Shaping a nanobody against CPXM1

A tryptophan, flanked by a valine and an arginine, sits in a loop of human probable carboxypeptidase X1 (CPXM1), the target of this nanobody. Every structure and every effect on binding described here comes from computation rather than experiment.

Target sequence: TGCPPLGLESLRVSDSRLEASSSQSFGLGPHRGRLNIQSGLEDGDLYDGAWCAEEQDADPWFQVDAGHPTRFSGVITQGRNSVWRYDWVTSYKVQFSNDSRTWWGSRNHSSGMDAVFPANSDPETPVLNLLPEPQVARFIRLLPQTWLQGGAPCLRAEILAC

Starting nanobody: EVQLLESGGGEVQPGGSLRLSCAASGFTFSSYAISWYRQAPGKQREWVSTIYSGGKTNYAESVKGRFTISRDNAKNTLYLQMSSLRAEDTAVYYCARHVSTGSTYAFDYWGQGTLVTVKP

Computed backbone of the complex, before any changes:
């Protein structure tokens, strides 16, 4: 059995607990990086269908503050929900922190290196990655490593925690 | 209920400066990202800048280096410090709160706007 969602999709995790390294616009900000969020209905609206980092951001990250020590067990990602523009992250790393200052990574124990998780290949299909080992921390970051060629790092996410 | 009230607009010479304010009431201001938008006559409303609840900021390319967004959570007030103003900055400036939803519908709260005129 899997651990339940932390609450990005359900809005149990408030916008104030989501941050990012950069955003292309307000409508592509971290508050839009919630699993299954849908692009808004009007042209030029402020409710696009993902978080998207700026193209020039050399170290993009999307951060969730759980508000208290939390046992993180998995991550679900989607690409950008849009009717005429498609972007998605194709791989990412995961980091944890208790104070948002000192970070440690989810590790691949066979290699001794940070684990790299395969992510999305289309805008909508959710991809689940279980962490190699659950981690107890307050903050979790997703760090896009690769994304759609010619595009930008864009994602929607849910975090699994027990 | 939710109210956003912009002020501080006026006429200014090119290269001049203005500071816009947005007073917020009716919601927990510190918990929301708040943005500035502007609309020039005959144009669509365009995004200018956002400040997130954690204090991070983002800017449209056209205003980077010239405009600074800030917030005072104790006074429930959003600010936009504008400098090196140009004629193309002439517009009505609005502040706005946006909410995230799991639906295709989102609810915007907009202020009434404050006019900034940069003389040619």
């Amino acid at each position: 059995t899997g651990c339940p969602p932390l609450g990005l999709e359900s809005l149990r995790v408030s916008d104030s607990r989501l941050e990012a390294s950069s955003s292309q616009s307000f409508g592509l900000g971290p508050h839009r990086g919630r699993l299954n969020i849908q692009s808004g209905l009007e042209d030029g609206d402020l409710y696009d269908g993902a978080w998207c980092a700026e193209e020039q951001d050399a170290d993009p990250w999307f951060q969730v503050d759980a508000g208290h020590p939390t046992r993180f067990s998995g991550v679900i990602t989607q690409g950008r929900n849009s009717v005429w523009r498609y972007d998605w992250v194709t791989s990412y790393k995961v980091q944890f922190s208790n104070d948002s200052r000192t970070w440690w990574g989810s590790r691949n124990h066979s290699s001794g290196m940070d684990a790299v998780f395969p992510a999305n290949s289309d805008p909508e299909t959710p991809v689940l990655n279980l962490l190699p080992e659950p981690q107890v921390a307050r903050f979790i970051r997703l760090l896009p490593q690769t994304w759609l060629q010619g595009g930008a790092p864009c994602l929607r996410a849910e975090i699994l925690a027990c | 209920e939710v109210q956003l009230l912009e002020s501080g607009g006026g006429e200014v010479q090119p290269g001049g400066s203005l500071r816009l304010s947005c007073a917020a009431s009716g919601f927990t201001f510190s918990s929301y990202a708040i943005s500035w938008y502007r609309q020039a006559p005959g144009k669509q409303r365009e995004w200018v800048s956002t400040i997130y609840s954690g204090g991070k900021t983002n800017y449209a390319e056209s205003v980077k280096g010239r405009f600074t967004i800030s917030r005072d959570n104790a006074k429930n007030t959003l600010y936009l410090q504008m400098s090196s103003l140009r004629a193309e900055d002439t517009a009505v400036y609005y502040c706005a709160r946006h909410v995230s939803t799991g639906s295709t519908y989102a609810f915007d709260y907009w202020g009434q706007g404050t006019l900034v005129t940069v003389k040619p």

That tryptophan is the target's Trp84. Numbering runs sequentially along each chain, with no antibody scheme. The starting nanobody, which the prediction cannot place reliably on the target, is the first working design. A script makes edits in its binding loops, CDR1 to CDR3, and each new design is compared with the working design.

What does Thr104Lys in CDR3 do?

Result: Predicted binding stays just as poor. With no dependable binding position before or after, there are no contacts to interpret, and the edit is dropped.

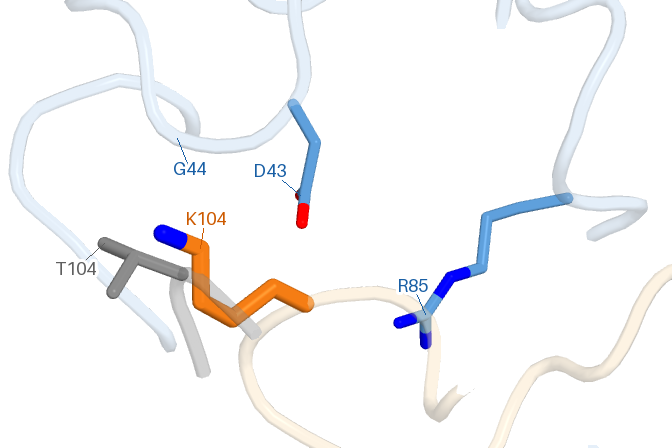
Thr104Lys near target Asp43, Gly44 and Arg85, with the old side chain gray, the new one orange and target residues blue. In every panel, a dashed line is a polar contact in that particular model; only those that persist from model to model count as bonds in the text.

What about Ser53Thr/Ser100Tyr, in CDR2 and CDR3?

Result: This design comes out no further ahead in the prediction. It too lacks a reliable placement, so the starting sequence remains the working design.

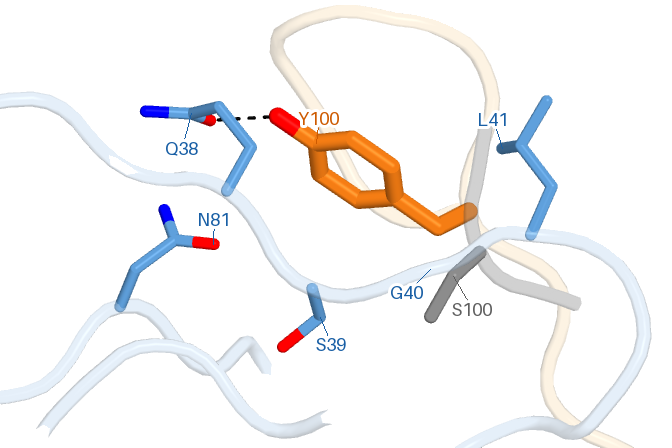
Ser100Tyr with target Gln38, Ser39, Leu41 and Asn81.

How does Ser53Thr/Asn58Lys/Ser100Trp/Thr101Pro fare in the same loops?

Result: Predicted affinity rises, and a defined interface appears. In CDR2, Thr53 hydrogen-bonds to the backbone of target Val83 and rests against target Arg85 and Tyr86, while Lys58 forms a salt bridge with target Asp43. In CDR3, Pro101 leans on target Trp84, and Trp100 nestles among the target's Gly27, Leu28, Leu46, Tyr47, Asp48 and Trp84.

A broad aromatic ring plausibly suits that largely nonpolar patch, though no single edit can take the credit. All four carry forward.

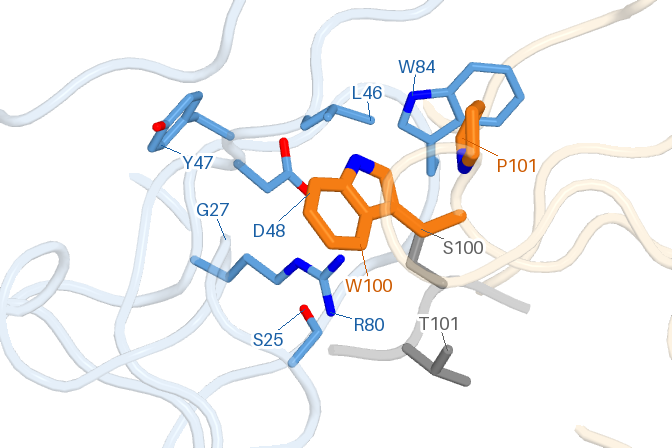
Ser100Trp/Thr101Pro with target Gly27, Leu46, Tyr47, Asp48 and Trp84.

What happens with Gly102Lys in CDR3?

Result: Predicted affinity holds about level. The glycine only grazes target Leu46, whereas the lysine hydrogen-bonds to the target backbone at Glu42 and Asp45 and lies against Trp84. Binder Pro101 meanwhile leaves Trp84 for target Ser25, so gains and losses may cancel. Glycine stays.

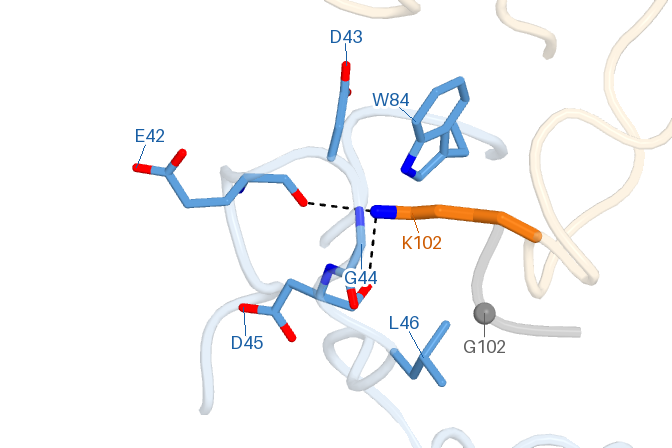
Gly102Lys with target Glu42, Asp45, Leu46 and Trp84.

What comes of Ser31Asn/Trp100Tyr/Thr104Lys, spanning CDR1 and CDR3?

Result: The design is predicted to bind about as well. Asn31 keeps serine's backbone hydrogen bond with target Tyr86 and adds packing there. Tyr100 trades tryptophan's broad contact for a hydrogen bond from its backbone to target Trp84. Lys104 merely brushes target Asp43, which loses its salt bridge to binder Lys58. New contacts from binder Pro101 and Gly102 may compensate, but the edits are not kept.

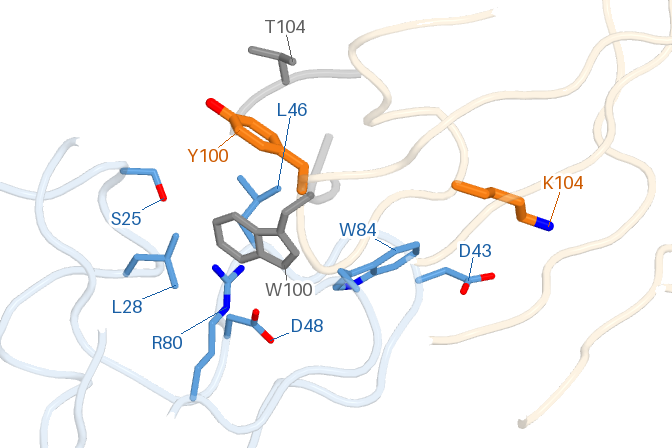
Trp100Tyr/Thr104Lys with target Leu28, Asp43, Leu46 and Trp84.

Where does Lys56Arg/Trp100Tyr/Thr104Tyr lead?

Result: This combination is predicted to boost binding greatly. Neither Lys56 nor Thr104 holds a lasting contact with the target. Now Arg56 in CDR2 hydrogen-bonds to the backbone of target Leu41, and Tyr104 both lies against and hydrogen-bonds to target Asp43. Binder Lys58 shifts its salt bridge to target Glu42.

Tyr100 gives up tryptophan's packing and hardly reaches target Trp84, which suggests that the gain comes from the new polar contacts. All three edits enter the working design.

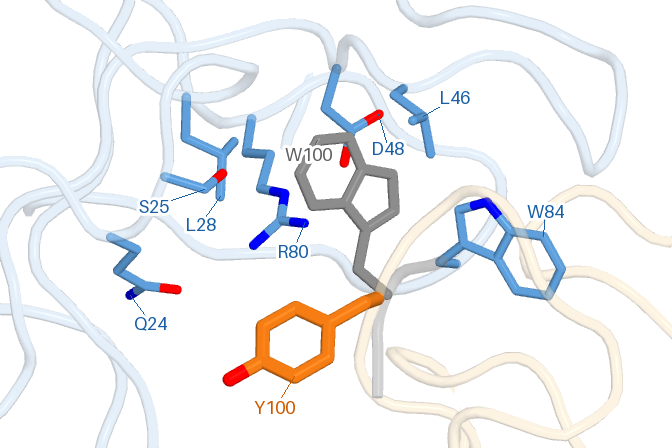
Trp100Tyr with target Leu28, Leu46, Asp48 and Trp84.

What is the effect of Ser103Lys in CDR3?

Result: Predicted affinity falls. The serine skims target Asp43 and Trp84, while the lysine only skims target Leu46 and finds no partner for its charge. Binder Tyr105 gains a hydrogen bond to Asp43, so the contacts do not fully explain the loss. Serine stays.

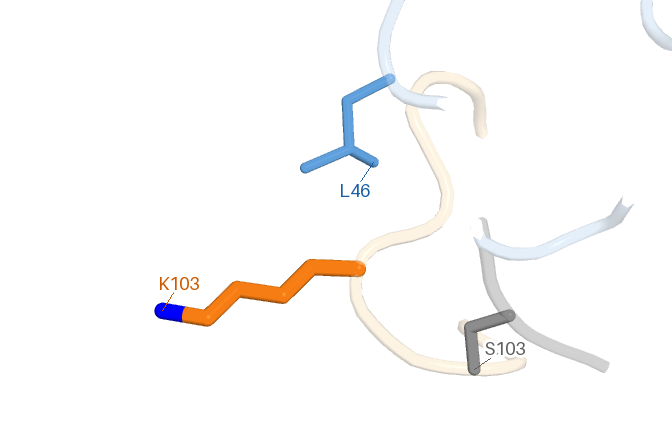
Ser103Lys with target Leu46.

How does Ser31His/Gly102Arg compare?

Result: It comes out roughly even in the prediction. His31 preserves serine's contacts with target Tyr86 and extends to target Trp88 and Leu148. Arg102 loses glycine's light contacts and makes no lasting ones of its own. One edit may offset the other, and neither is kept.

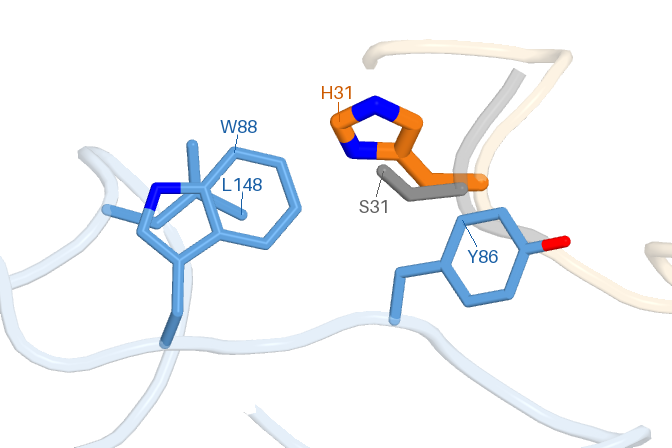
Ser31His with target Tyr86, Trp88 and Leu148.

What does Ser31Asn do alone?

Result: It is expected to reduce affinity slightly. Asparagine makes the same backbone hydrogen bond and packing with target Tyr86 as serine. Binder Thr53 loses a hydrogen bond to the backbone of target Val83, but other contacts appear, leaving the cause uncertain. The working design is unchanged.

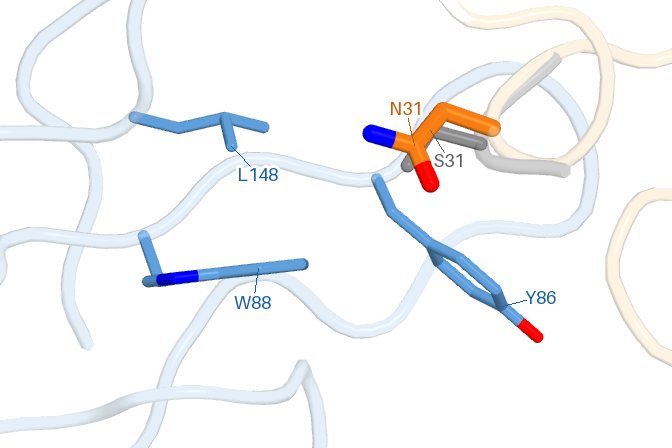
Ser31Asn with target Tyr86, Trp88 and Leu148.

What about Ser31His/Thr50Arg/Tyr100Trp, with an edit in each loop?

Result: The design is predicted to bind better. His31 again reaches beyond target Tyr86 to Trp88 and Leu148. Where Thr50 has no consistent partner, Arg50 forms a salt bridge with target Asp43 and lies against target Trp84, a natural pairing for a flat, positively charged group. Trp100 regains the patch around target Leu28 and Leu46, and binder Lys58 returns from target Glu42 to Asp43. Any of these may contribute, and all three edits carry forward.

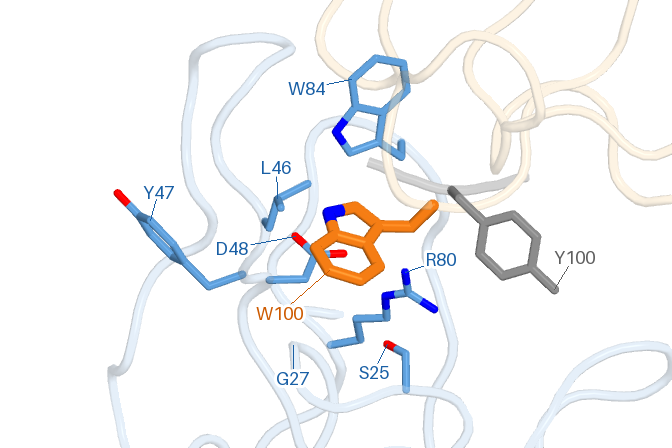
Tyr100Trp with target Gly27, Leu46, Tyr47, Asp48 and Trp84.

How does Trp100Tyr/Gly102Arg fare?

Result: The pair is predicted to diminish binding. Tyr100 still meets target Leu28, Asp48 and Trp84 and adds a hydrogen bond to the Asp48 backbone, but loses Gly27, Leu46 and Tyr47. Arg102 again finds no lasting partner, where glycine lightly touches target Asp43 and Trp84. Both edits are dropped.

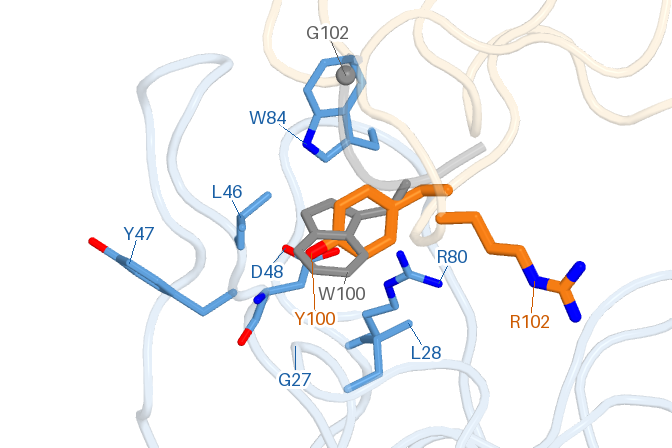
Trp100Tyr/Gly102Arg with target Leu28, Leu46, Tyr47, Asp48 and Trp84.

What happens with Ala33Trp/Trp100Phe, in CDR1 and CDR3?

Result: Predicted affinity falls sharply, and the nanobody can no longer be placed reliably. In the working design, Ala33 sits against target Trp84, their backbones hydrogen-bonded, so a bulky replacement probably has no room. The smaller Phe100 may also give up some of tryptophan's packing, and the two effects cannot be separated. Neither edit is kept.

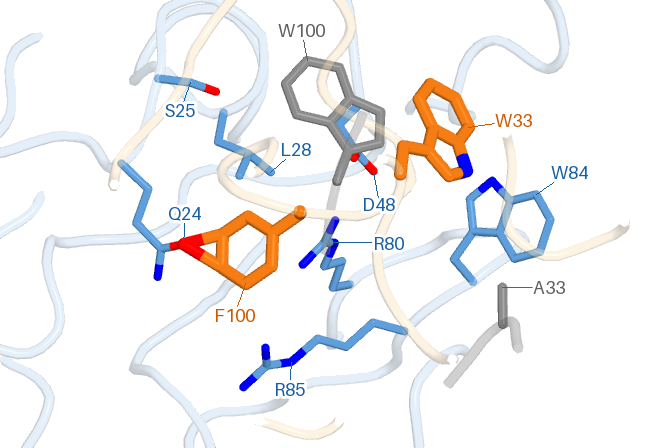
Ala33Trp/Trp100Phe with target Leu28, Asp48, Trp84 and Arg85.

What does Trp100Tyr do by itself?

Result: Predicted binding is about the same. The tyrosine leaves tryptophan's patch for target Gln24, while binder Val99 picks up target Arg80 and Arg85, perhaps making up the difference. This points to Gly102Arg as the liability in Trp100Tyr/Gly102Arg, at least alongside tyrosine. The working design keeps Trp100.

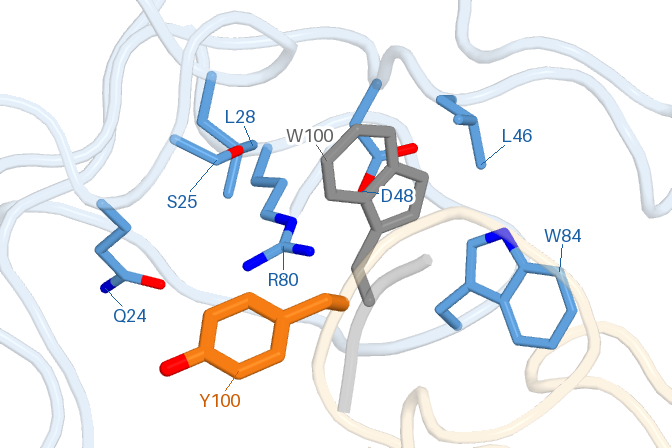
Trp100Tyr with target Gln24, Leu28, Leu46 and Trp84.

What comes of Trp100Tyr/Tyr105Asp/Ala106Tyr, all in CDR3?

Result: Expected affinity hardly moves. Tyr100 again swaps the patch for target Gln24. Binder positions 105 and 106 make no sustained target contact before or after, which may be why they tolerate such different side chains. These edits are set aside.

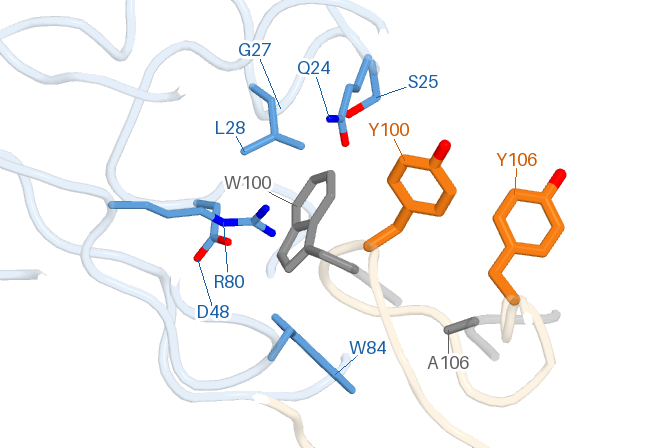
Trp100Tyr/Ala106Tyr with target Gln24, Leu28, Asp48 and Trp84.

The best design overall carries Ser31His/Thr50Arg/Ser53Thr/Lys56Arg/Asn58Lys/Ser100Trp/Thr101Pro/Thr104Tyr. It is predicted to bind far better than the start, with moderate confidence in the modelled interface.

Final nanobody: EVQLLESGGGEVQPGGSLRLSCAASGFTFSHYAISWYRQAPGKQREWVSRIYTGGRTKYAESVKGRFTISRDNAKNTLYLQMSSLRAEDTAVYYCARHVWPGSYYAFDYWGQGTLVTVKP

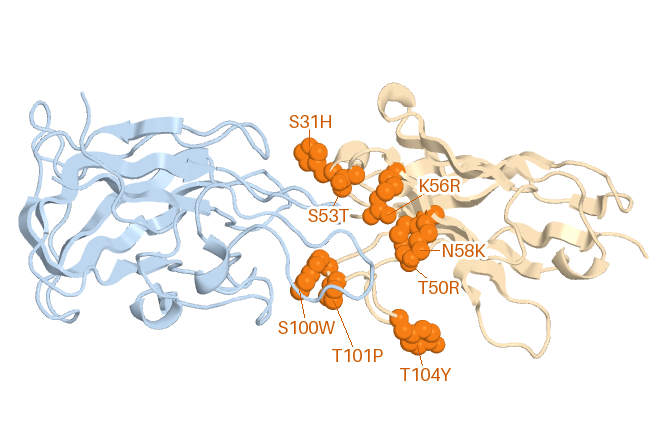
The final complex, with the target pale blue, the binder pale orange and side chains that differ from the start as orange spheres.

The predictions favor a binder that surrounds target Trp84, here with Ala33, Arg50, Tyr52, Thr53, His98 and Trp100. Backbone hydrogen bonds from binder positions 31, 33 and 53 hold the same target loop, and histidine at 31 extends the packing to target Trp88 and Leu148. Around target Leu41 and Asp43, the favored designs offer positive charges and hydrogen-bond donors: Arg50, Tyr52, Arg56, Lys58 and, at least when first introduced, Tyr104. At binder position 100, tryptophan covers the nonpolar patch most fully, though tyrosine does about as well in the prediction. The retained edits all arrive in groups, so their individual worth remains an inference.

The predictions argue against lysine at binder position 103, arginine at 102 alongside Tyr100 and, mildly, asparagine at 31. Bulk at 33 is suspect too, although it is tried only with Phe100. They favor keeping these close-lying positions 33, 102 and 103 small, and placing positive charge in CDR2, where it can reach the target's acidic loop.